# Substitutions in a minibinder against a Pseudonocardia anti-sigma factor antagonist

The target is an anti-sigma factor antagonist from Pseudonocardia, or possibly one domain of it.

Target sequence: MIPLPGSTPAQPSRDDGEPAGQHAALPGGLKLSFSSPRSDLTVLSVSGEIDTLTAPHLGAALDDLLERADRQIAIDLEGVTFLASSGLGALIHTARQAARDDRRLFVVATSRAVLRPLEVTGSAQLFTVVGDRAGIPGP

Starting binder, a helical design of 78 residues: MSAVDKVLEYYIKKAKAFIEKYAGSSKEEYLKAYRRLKREVKREIRSDKYSFLSKADKKEVFNLFSLIPEAYLILKND

Predicted complex (target, then binder):
């Protein structure tokens, strides 16, 4: 009963294991990219599935986002098709750190895959959720 | 509303009701109750009643319940 290296449980987990590596070719179709659509705003765009396997990569990107000097940071989750507890935990940590740093954090989300986890946990109040990037107010 | 949507709404309400019911509990009590609930939901979803659900729909139900421990951290405002 020895699990194979790299094996992942079939069901979502609270584990947050982290493989070493870059954000390039990630499992689950996970894609992460940064953009600065205007001064003093950095956006992390996320697409794919966020589960136990991919959540550590999201966590690393969120840490990079927090290291920016911008007063406004945003996480665009419109491409996310699945959000497990490990991914939600990373988002909550980021929101709390942004608040401690007196920074405005926005989340772009309209899909049920993202909004339902926020609703169930009551965590939506930790974020400023907008329907698109245009909803992010100016400085 | 589809039959799948009605099932998901039912389980969302069940998860939220759990969180409210155990909001004042110790961490130990909360997680013990959560493990009982998780087992119950797993049994229900695997039953003939829900054979019409796709694998993806069942995964979403299980995911909704896997969020309950994260909700505890929010309730305690750590």
């Amino acid at each position: 009963m020895i699990p194979l290296p790299g094996s992942t449980p079939a069901q979502p987990s609270r584990d947050d294991g982290e493989p070493a590596g870059q954000h390039a070719a990630l499992p689950g179709g996970l894609k992460l990219s940064f953009s600065s659509p205007r001064s003093d705003l950095t956006v992390l765009s996320v697409s794919g599935e966020i589960d136990t396997l991919t959540a550590p990569h999201l966590g690393a990107a969120l840490d990079d986002l927090l290291e920016r000097a911008d007063r406004q940071i945003a996480i665009d989750l419109e491409g996310v098709t699945f959000l497990a507890s490990s991914g939600l935990g990373a988002l909550i940590h980021t929101a709390r750190q942004a608040a401690r740093d007196d920074r405005r954090l926005f989340v772009v989300a309209t899909s049920r895959a993202v909004l339902r986890p926020l609703e169930v946990t009551g965590s939506a109040q930790l974020f400023t959720v907008v329907g698109d990037r245009a909803g992010i107010p100016g400085p | 509303m589809s039959a799948v949507d009605k099932v998901l709404e039912y389980y969302i309400k069940k998860a939220k009701a759990f969180i409210e019911k155990y909001a004042g509990s110790s961490k130990e009590e909360y997680l013990k109750a959560y493990r009982r609930l998780k087992r119950e939901v797993k049994r229900e979803i695997r039953s003939d009643k829900y054979s019409f659900l796709s694998k993806a729909d069942k995964k979403e139900v299980f995911n909704l319940f896997s969020l309950i421990p994260e909700a505890y951290l929010i309730l305690k405002n750590d």

The target's site has a largely nonpolar center, formed by Leu88, Ile92, Pro117, Val120 and Thr121, beside a loop carrying Phe82. Around it lie charged residues, including Glu49, Arg96, Arg112, Arg116 and Glu119. The starting binder meets this surface with its first and third helices.

All structures and binding outcomes here are computed, not measured. Each candidate is built on the running best, initially the starting design.

1. In the K42S/A71H variant, predicted recognition of the target is far poorer than in the running best. Binder Ala71, on helix 3, rests against target Thr121, and histidine keeps that contact while adding a hydrogen bond to its backbone. Binder position 42, on helix 2, makes no lasting contact with either side chain. The ring may be too bulky, but the two substitutions cannot be separated.

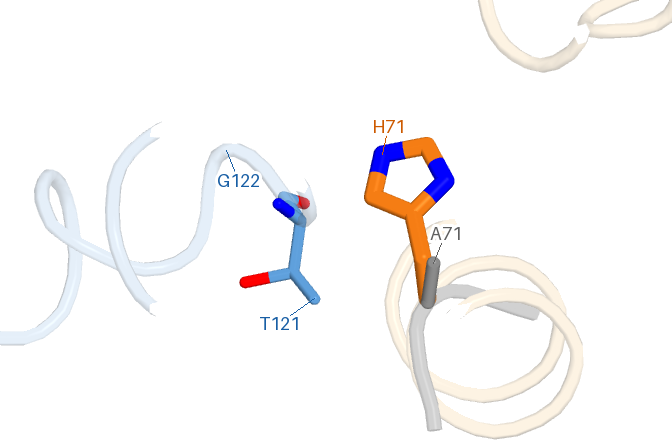
A71H beside target Thr121 and Gly122, with the old side chain in gray, the new one in orange and target residues in blue. In every panel, a dashed line is a polar contact in that particular model; the text follows the consensus of the predictions, so the two can differ.

2. With L8D/K16L, the binder is predicted to grip the target far worse. On helix 1, binder Leu8 lies against target Arg116, while binder Lys16 touches target Val120 and forms a salt bridge with Glu119. Neither replacement can be placed reliably, so lost packing and charge pairing are only plausible causes.

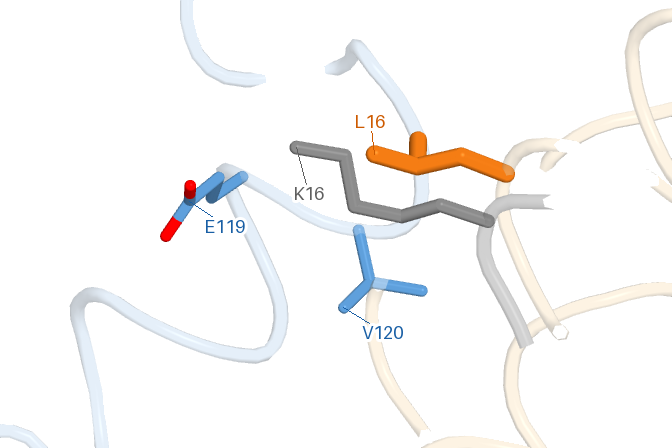
K16L with target Glu119 and Val120.

3. K59Q against the running best gives a large predicted advantage to the running best. Binder Lys59, on helix 3, forms a salt bridge with target Glu49 and leans on Phe82. Shorter, neutral glutamine sustains neither interaction, suggesting that charge, reach or both matter here.

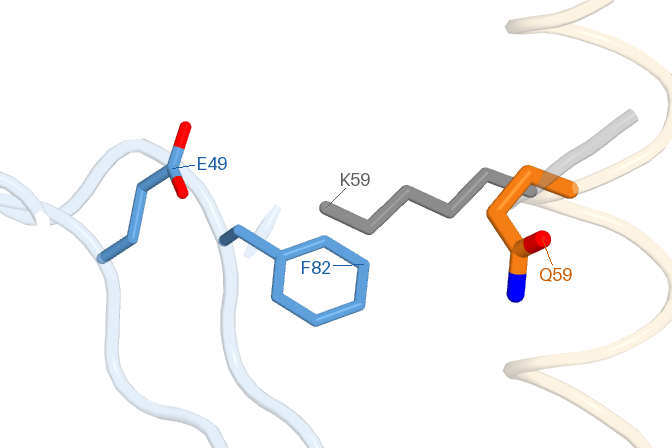
K59Q with target Glu49 and Phe82.

4. The S66F/P69R variant's modelled engagement with the target fades sharply. On binder helix 3, position 66 only grazes target Ser85 before and after, and position 69 has no persistent partner. Elsewhere, binder Leu8 loses its packing against target Arg116. The larger side chains add no firm contact, though that hardly explains so large a decline.

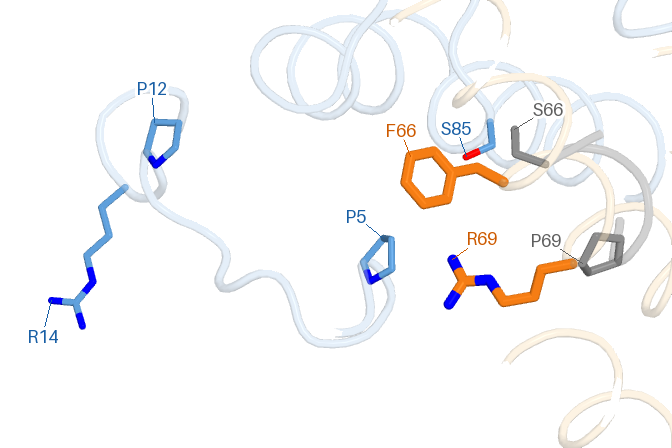
S66F/P69R with target Pro5, Pro12, Arg14 and Ser85.

5. With N63Q, binding drops steeply, according to the model. Binder Asn63, on helix 3, sits against target Phe82 and hydrogen-bonds to the Leu83 backbone. Glutamine keeps the packing but loses the bond, probably because its extra methylene misplaces the amide. Binder Lys59 also leaves target Phe82, while binder Leu64 gains contact with target Val120.

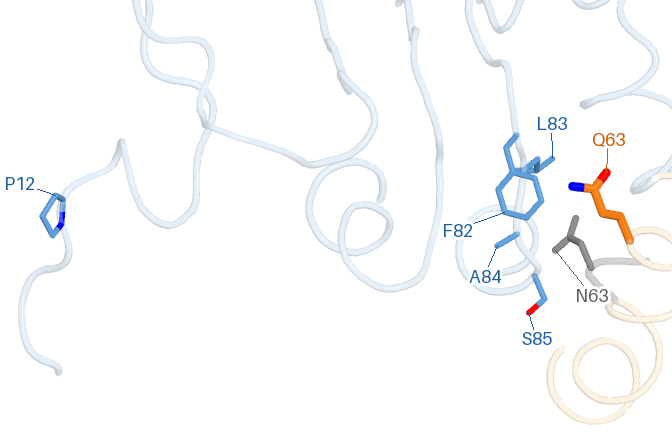
N63Q with target Phe82, Leu83, Ala84 and Ser85.

6. K16M yields what is predicted to be a much looser binder. Methionine resembles the nonpolar stem of binder Lys16 but lacks the charge that pairs with target Glu119. That salt bridge may help seat the starting design, although the variant's placement is too uncertain to show what methionine does.

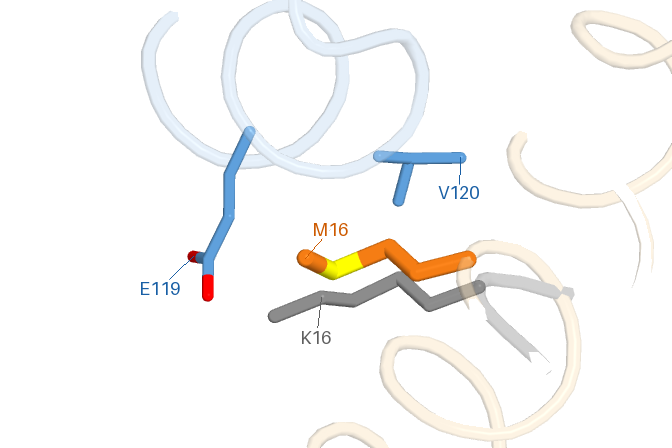
K16M with target Glu119 and Val120.

7. In the L67F variant, computed recognition is poorer than in the running best. Binder Leu67, on helix 3, nestles among target Ser85, Leu88, Pro117 and Thr121. Phenylalanine retains these neighbors and also reaches Ala84. The fit of the side chain apparently matters more here than how much it touches.

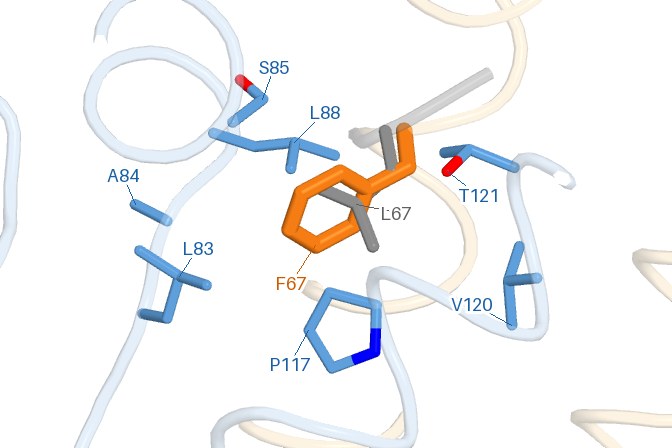
L67F among target Ala84, Ser85, Leu88, Pro117 and Thr121.

8. With K16H/K59I, the binder is expected to grip the target far worse. The substitutions remove the lysines that pair with target Glu119 and Glu49, and no dependable bound arrangement emerges. Mostly neutral histidine and nonpolar isoleucine are unlikely to replace those charges, but each one's share of the loss is unknown.

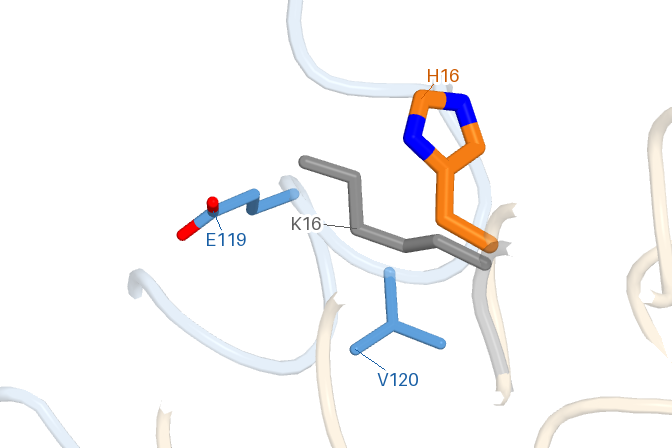
K16H with target Glu119 and Val120.

9. Comparing L67I/L73A with the running best, predicted binding strongly favors the running best. Binder Ile67 trades target Leu88 for Val120, while binder position 73 still just brushes target Arg96. Binder Leu8 and Glu60 both switch from target Arg116 to Arg112. Branching close to the backbone may suit the central patch poorly, though L73A could also contribute.

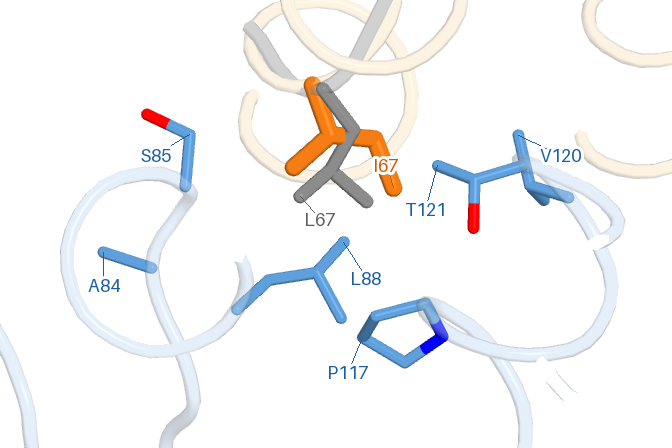
L67I among target Ser85, Leu88, Pro117, Val120 and Thr121.

10. The N63G variant's engagement is predicted to fade greatly. Glycine loses both the packing against target Phe82 and the hydrogen bond to Leu83, and it may also loosen the binder's helix. Together with N63Q, this points to a need for a precisely placed amide.

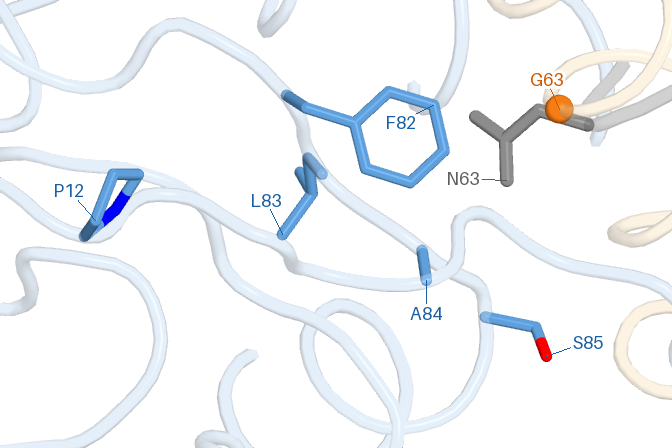
N63G with target Phe82, Leu83, Ala84 and Ser85.

11. With K59F, modelled binding drops. The binder's new ring still lies against target Phe82 but cannot form the salt bridge with Glu49. The loss is smaller than with glutamine, which keeps neither interaction, so packing and charge each seem to contribute.

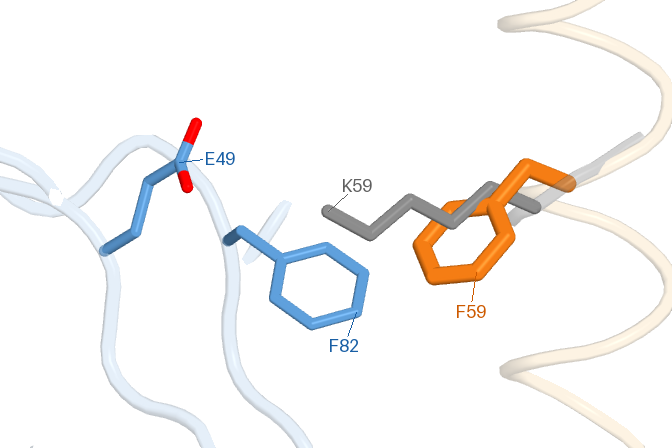
K59F with target Glu49 and Phe82.

12. K59R/D78N yields a tighter binder in the prediction and becomes the running best. Binder Arg59 preserves both the salt bridge with target Glu49 and the contact with Phe82. At the binder's tail, Asn78 gives up aspartate's salt bridge with target Arg96 and only skims that residue. Arginine's broad, flat charged group may suit the neighboring acid and ring, but neither substitution is tested alone.

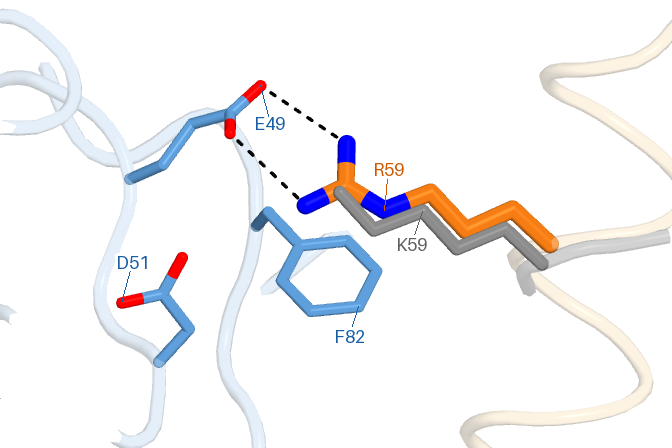
K59R with target Glu49, Asp51 and Phe82.

13. In the I68V/Y72H variant, predicted recognition is poorer than in the running best. Both side chains on binder helix 3 become smaller, and neither position holds a steady contact with the target before or after. The contacts do not explain this result.

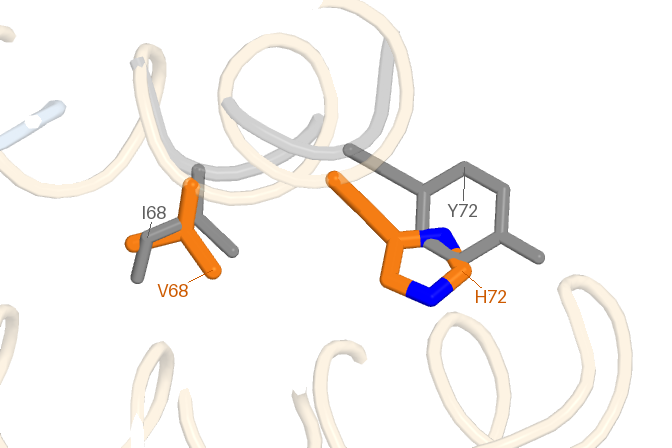
I68V/Y72H, with no target residue near enough to draw.

14. With S25K/A71G, the binder is predicted to grip the target better, and both substitutions carry forward. Binder position 25 lies in a loop with no regular target partner, while binder Gly71 reduces alanine's contact with target Thr121 to a light touch. Compared with the running best, binder Leu67 gains packing against target Leu88 and binder Ile12 against target Glu119. However, binder Leu64 leaves target Arg116, and binder Glu9 nears the like charge of target Glu119. Removing a methyl group may let the helix settle better, though the added lysine could also matter.

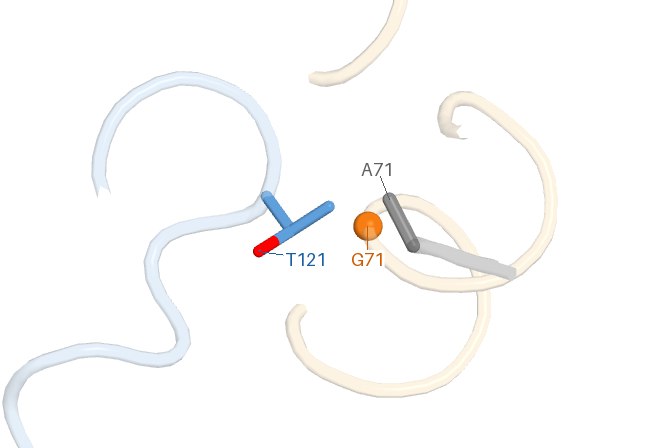
A71G with target Thr121.

15. Y72H against the running best gives the predicted advantage to the variant, which takes its place. Neither tyrosine nor histidine engages the target steadily, but the binder shifts. Its Glu60 pairs with target Arg112, and its Leu64 settles against target Arg116 and Pro117. Binder Asp5 and Leu8 release target Arg116, and binder Glu9 moves clear of target Glu119. The benefit appears indirect and may depend on context, since this substitution fares worse alongside I68V in an earlier background.

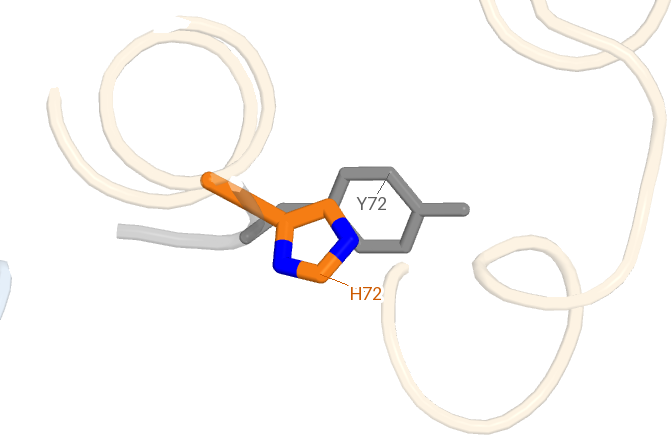
Y72H, with no target residue within drawing range.

16. The E60W variant's computed engagement fades sharply. On binder helix 3, tryptophan replaces the salt bridge to target Arg112 with packing against Arg112 and Arg116. The binder shifts, and its Leu64 loses target Arg116, Pro117 and Val120. Helix 1 gains contacts, including a salt bridge from binder Lys16 to target Glu119, but these apparently cannot make up for the losses on helix 3.

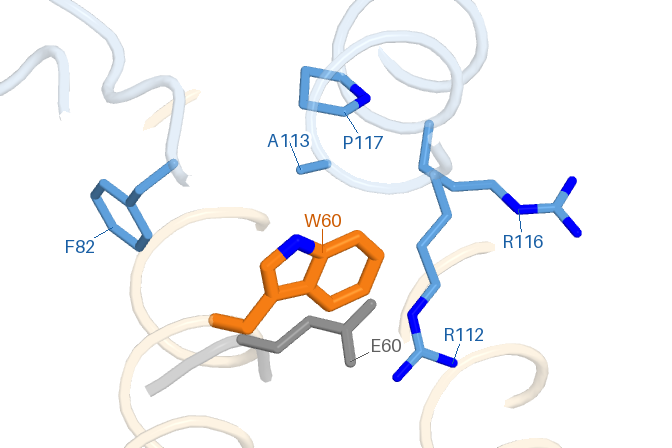
E60W with target Phe82, Arg112, Arg116 and Pro117.

17. With I68V, binding holds about steady, according to the model, and the running best keeps isoleucine. Binder Ile68 now rests against target Val120, and valine does the same. Either branched, nonpolar side chain seems sufficient in this arrangement.

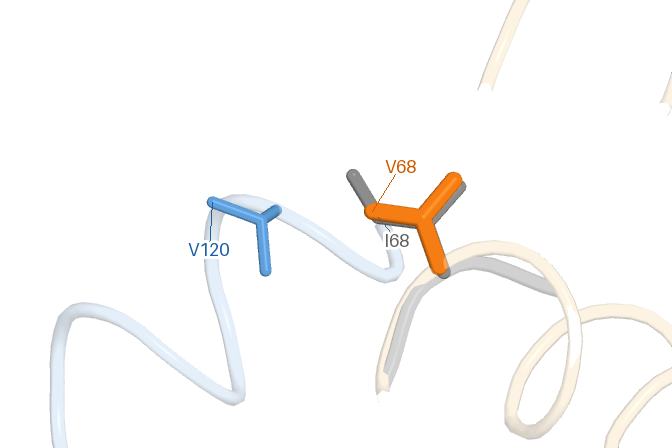
I68V with target Val120.

18. A33E yields a binder predicted to be far looser. Position 33, on binder helix 2, has no stable target contact in either form, yet the binder repositions. Its helix 1 gains contacts with target Arg116, while its Glu60, Leu64 and Ile68 lose target Arg112, Pro117 and Val120, respectively. A larger, charged residue may disturb how the binder's own helices fit together.

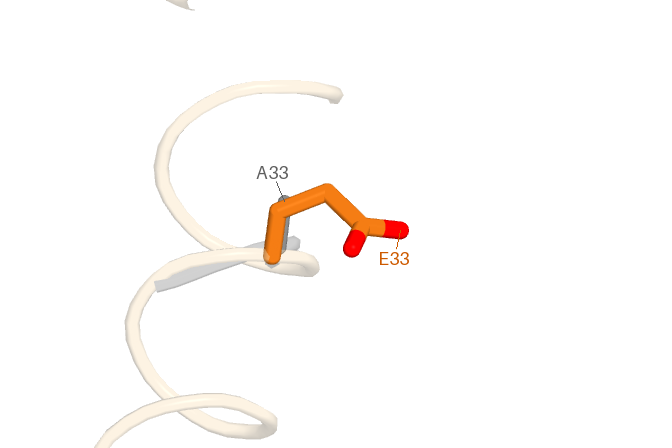
A33E, with the old binder laid onto the new pose and no target residue close enough to draw.

19. In the L64Y/L75R variant, predicted recognition is poorer than in the running best. Binder Tyr64 keeps leucine's contacts with target Arg116, Pro117 and Val120. Further along helix 3, binder Arg75 keeps a backbone hydrogen bond to target Arg96 and adds a bond to the Thr121 backbone, but loses packing against Ile92 and Ser123. The binder also gains contacts with target Asp51 and Ala84, while its Leu67 leaves target Leu88. Lost nonpolar packing may outweigh these gains, though either substitution could be responsible.

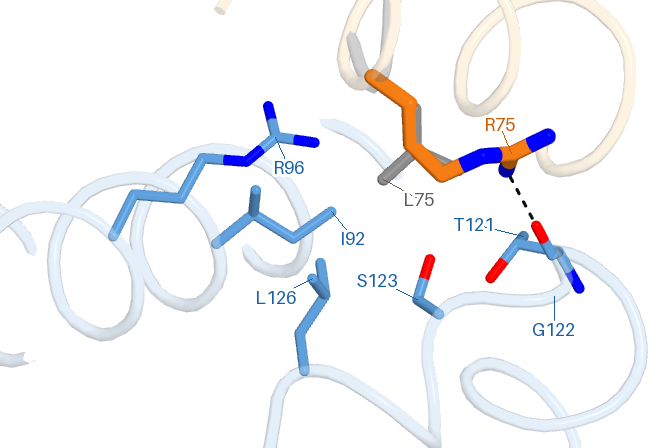
L75R with target Ile92, Arg96, Thr121 and Ser123.

The best design overall is candidate 15, which carries S25K/K59R/A71G/Y72H/D78N. It is predicted to bind far better than the starting design, and its interface is modelled with confidence.

Final sequence: MSAVDKVLEYYIKKAKAFIEKYAGKSKEEYLKAYRRLKREVKREIRSDKYSFLSKADKREVFNLFSLIPEGHLILKNN

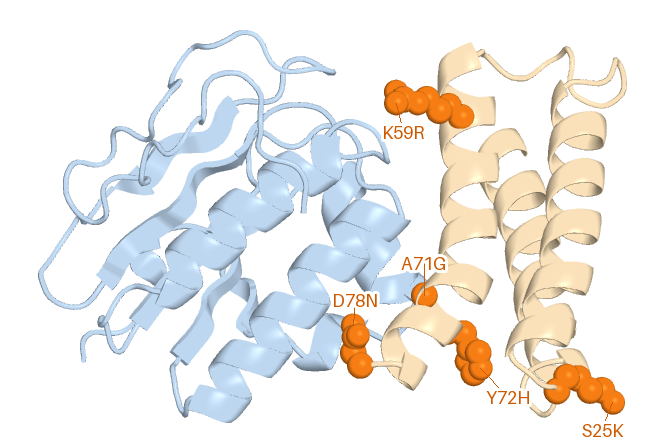
The final complex, with the target in pale blue, the binder in pale orange and side chains that differ from the start as orange spheres.

The predictions favor an interface carried mainly by binder helix 3, with aliphatic side chains along its center. Leucine at binder position 67 fits among target Ser85, Leu88, Pro117 and Thr121. Binder Leu64 and Ile68 cover the patch around target Val120, with valine tolerated at 68, while binder Ile74 and Leu75 cover target Ile92.

Around that center, they favor well-matched polar groups. Binder position 59 suits a long, positive side chain that reaches target Glu49 and Phe82. Binder position 63 suits asparagine, which bonds to the backbone of target Leu83. Binder Asp5 and Glu60 supply negative charge to target Arg112, and binder Glu70 hydrogen-bonds to target Ser85. A small residue also seems preferable at binder position 71, although that evidence comes only from paired substitutions.

The predictions argue against neutralizing binder position 59, lengthening or removing the side chain at 63, placing aromatic rings at 60 or 67, and putting glutamate at 33. Replacing binder Lys16 is costly in the starting design, although it makes no steady contact in the final one. Added contacts alone are a poor guide, and positions outside the interface deserve attention because they can change how the whole binder sits.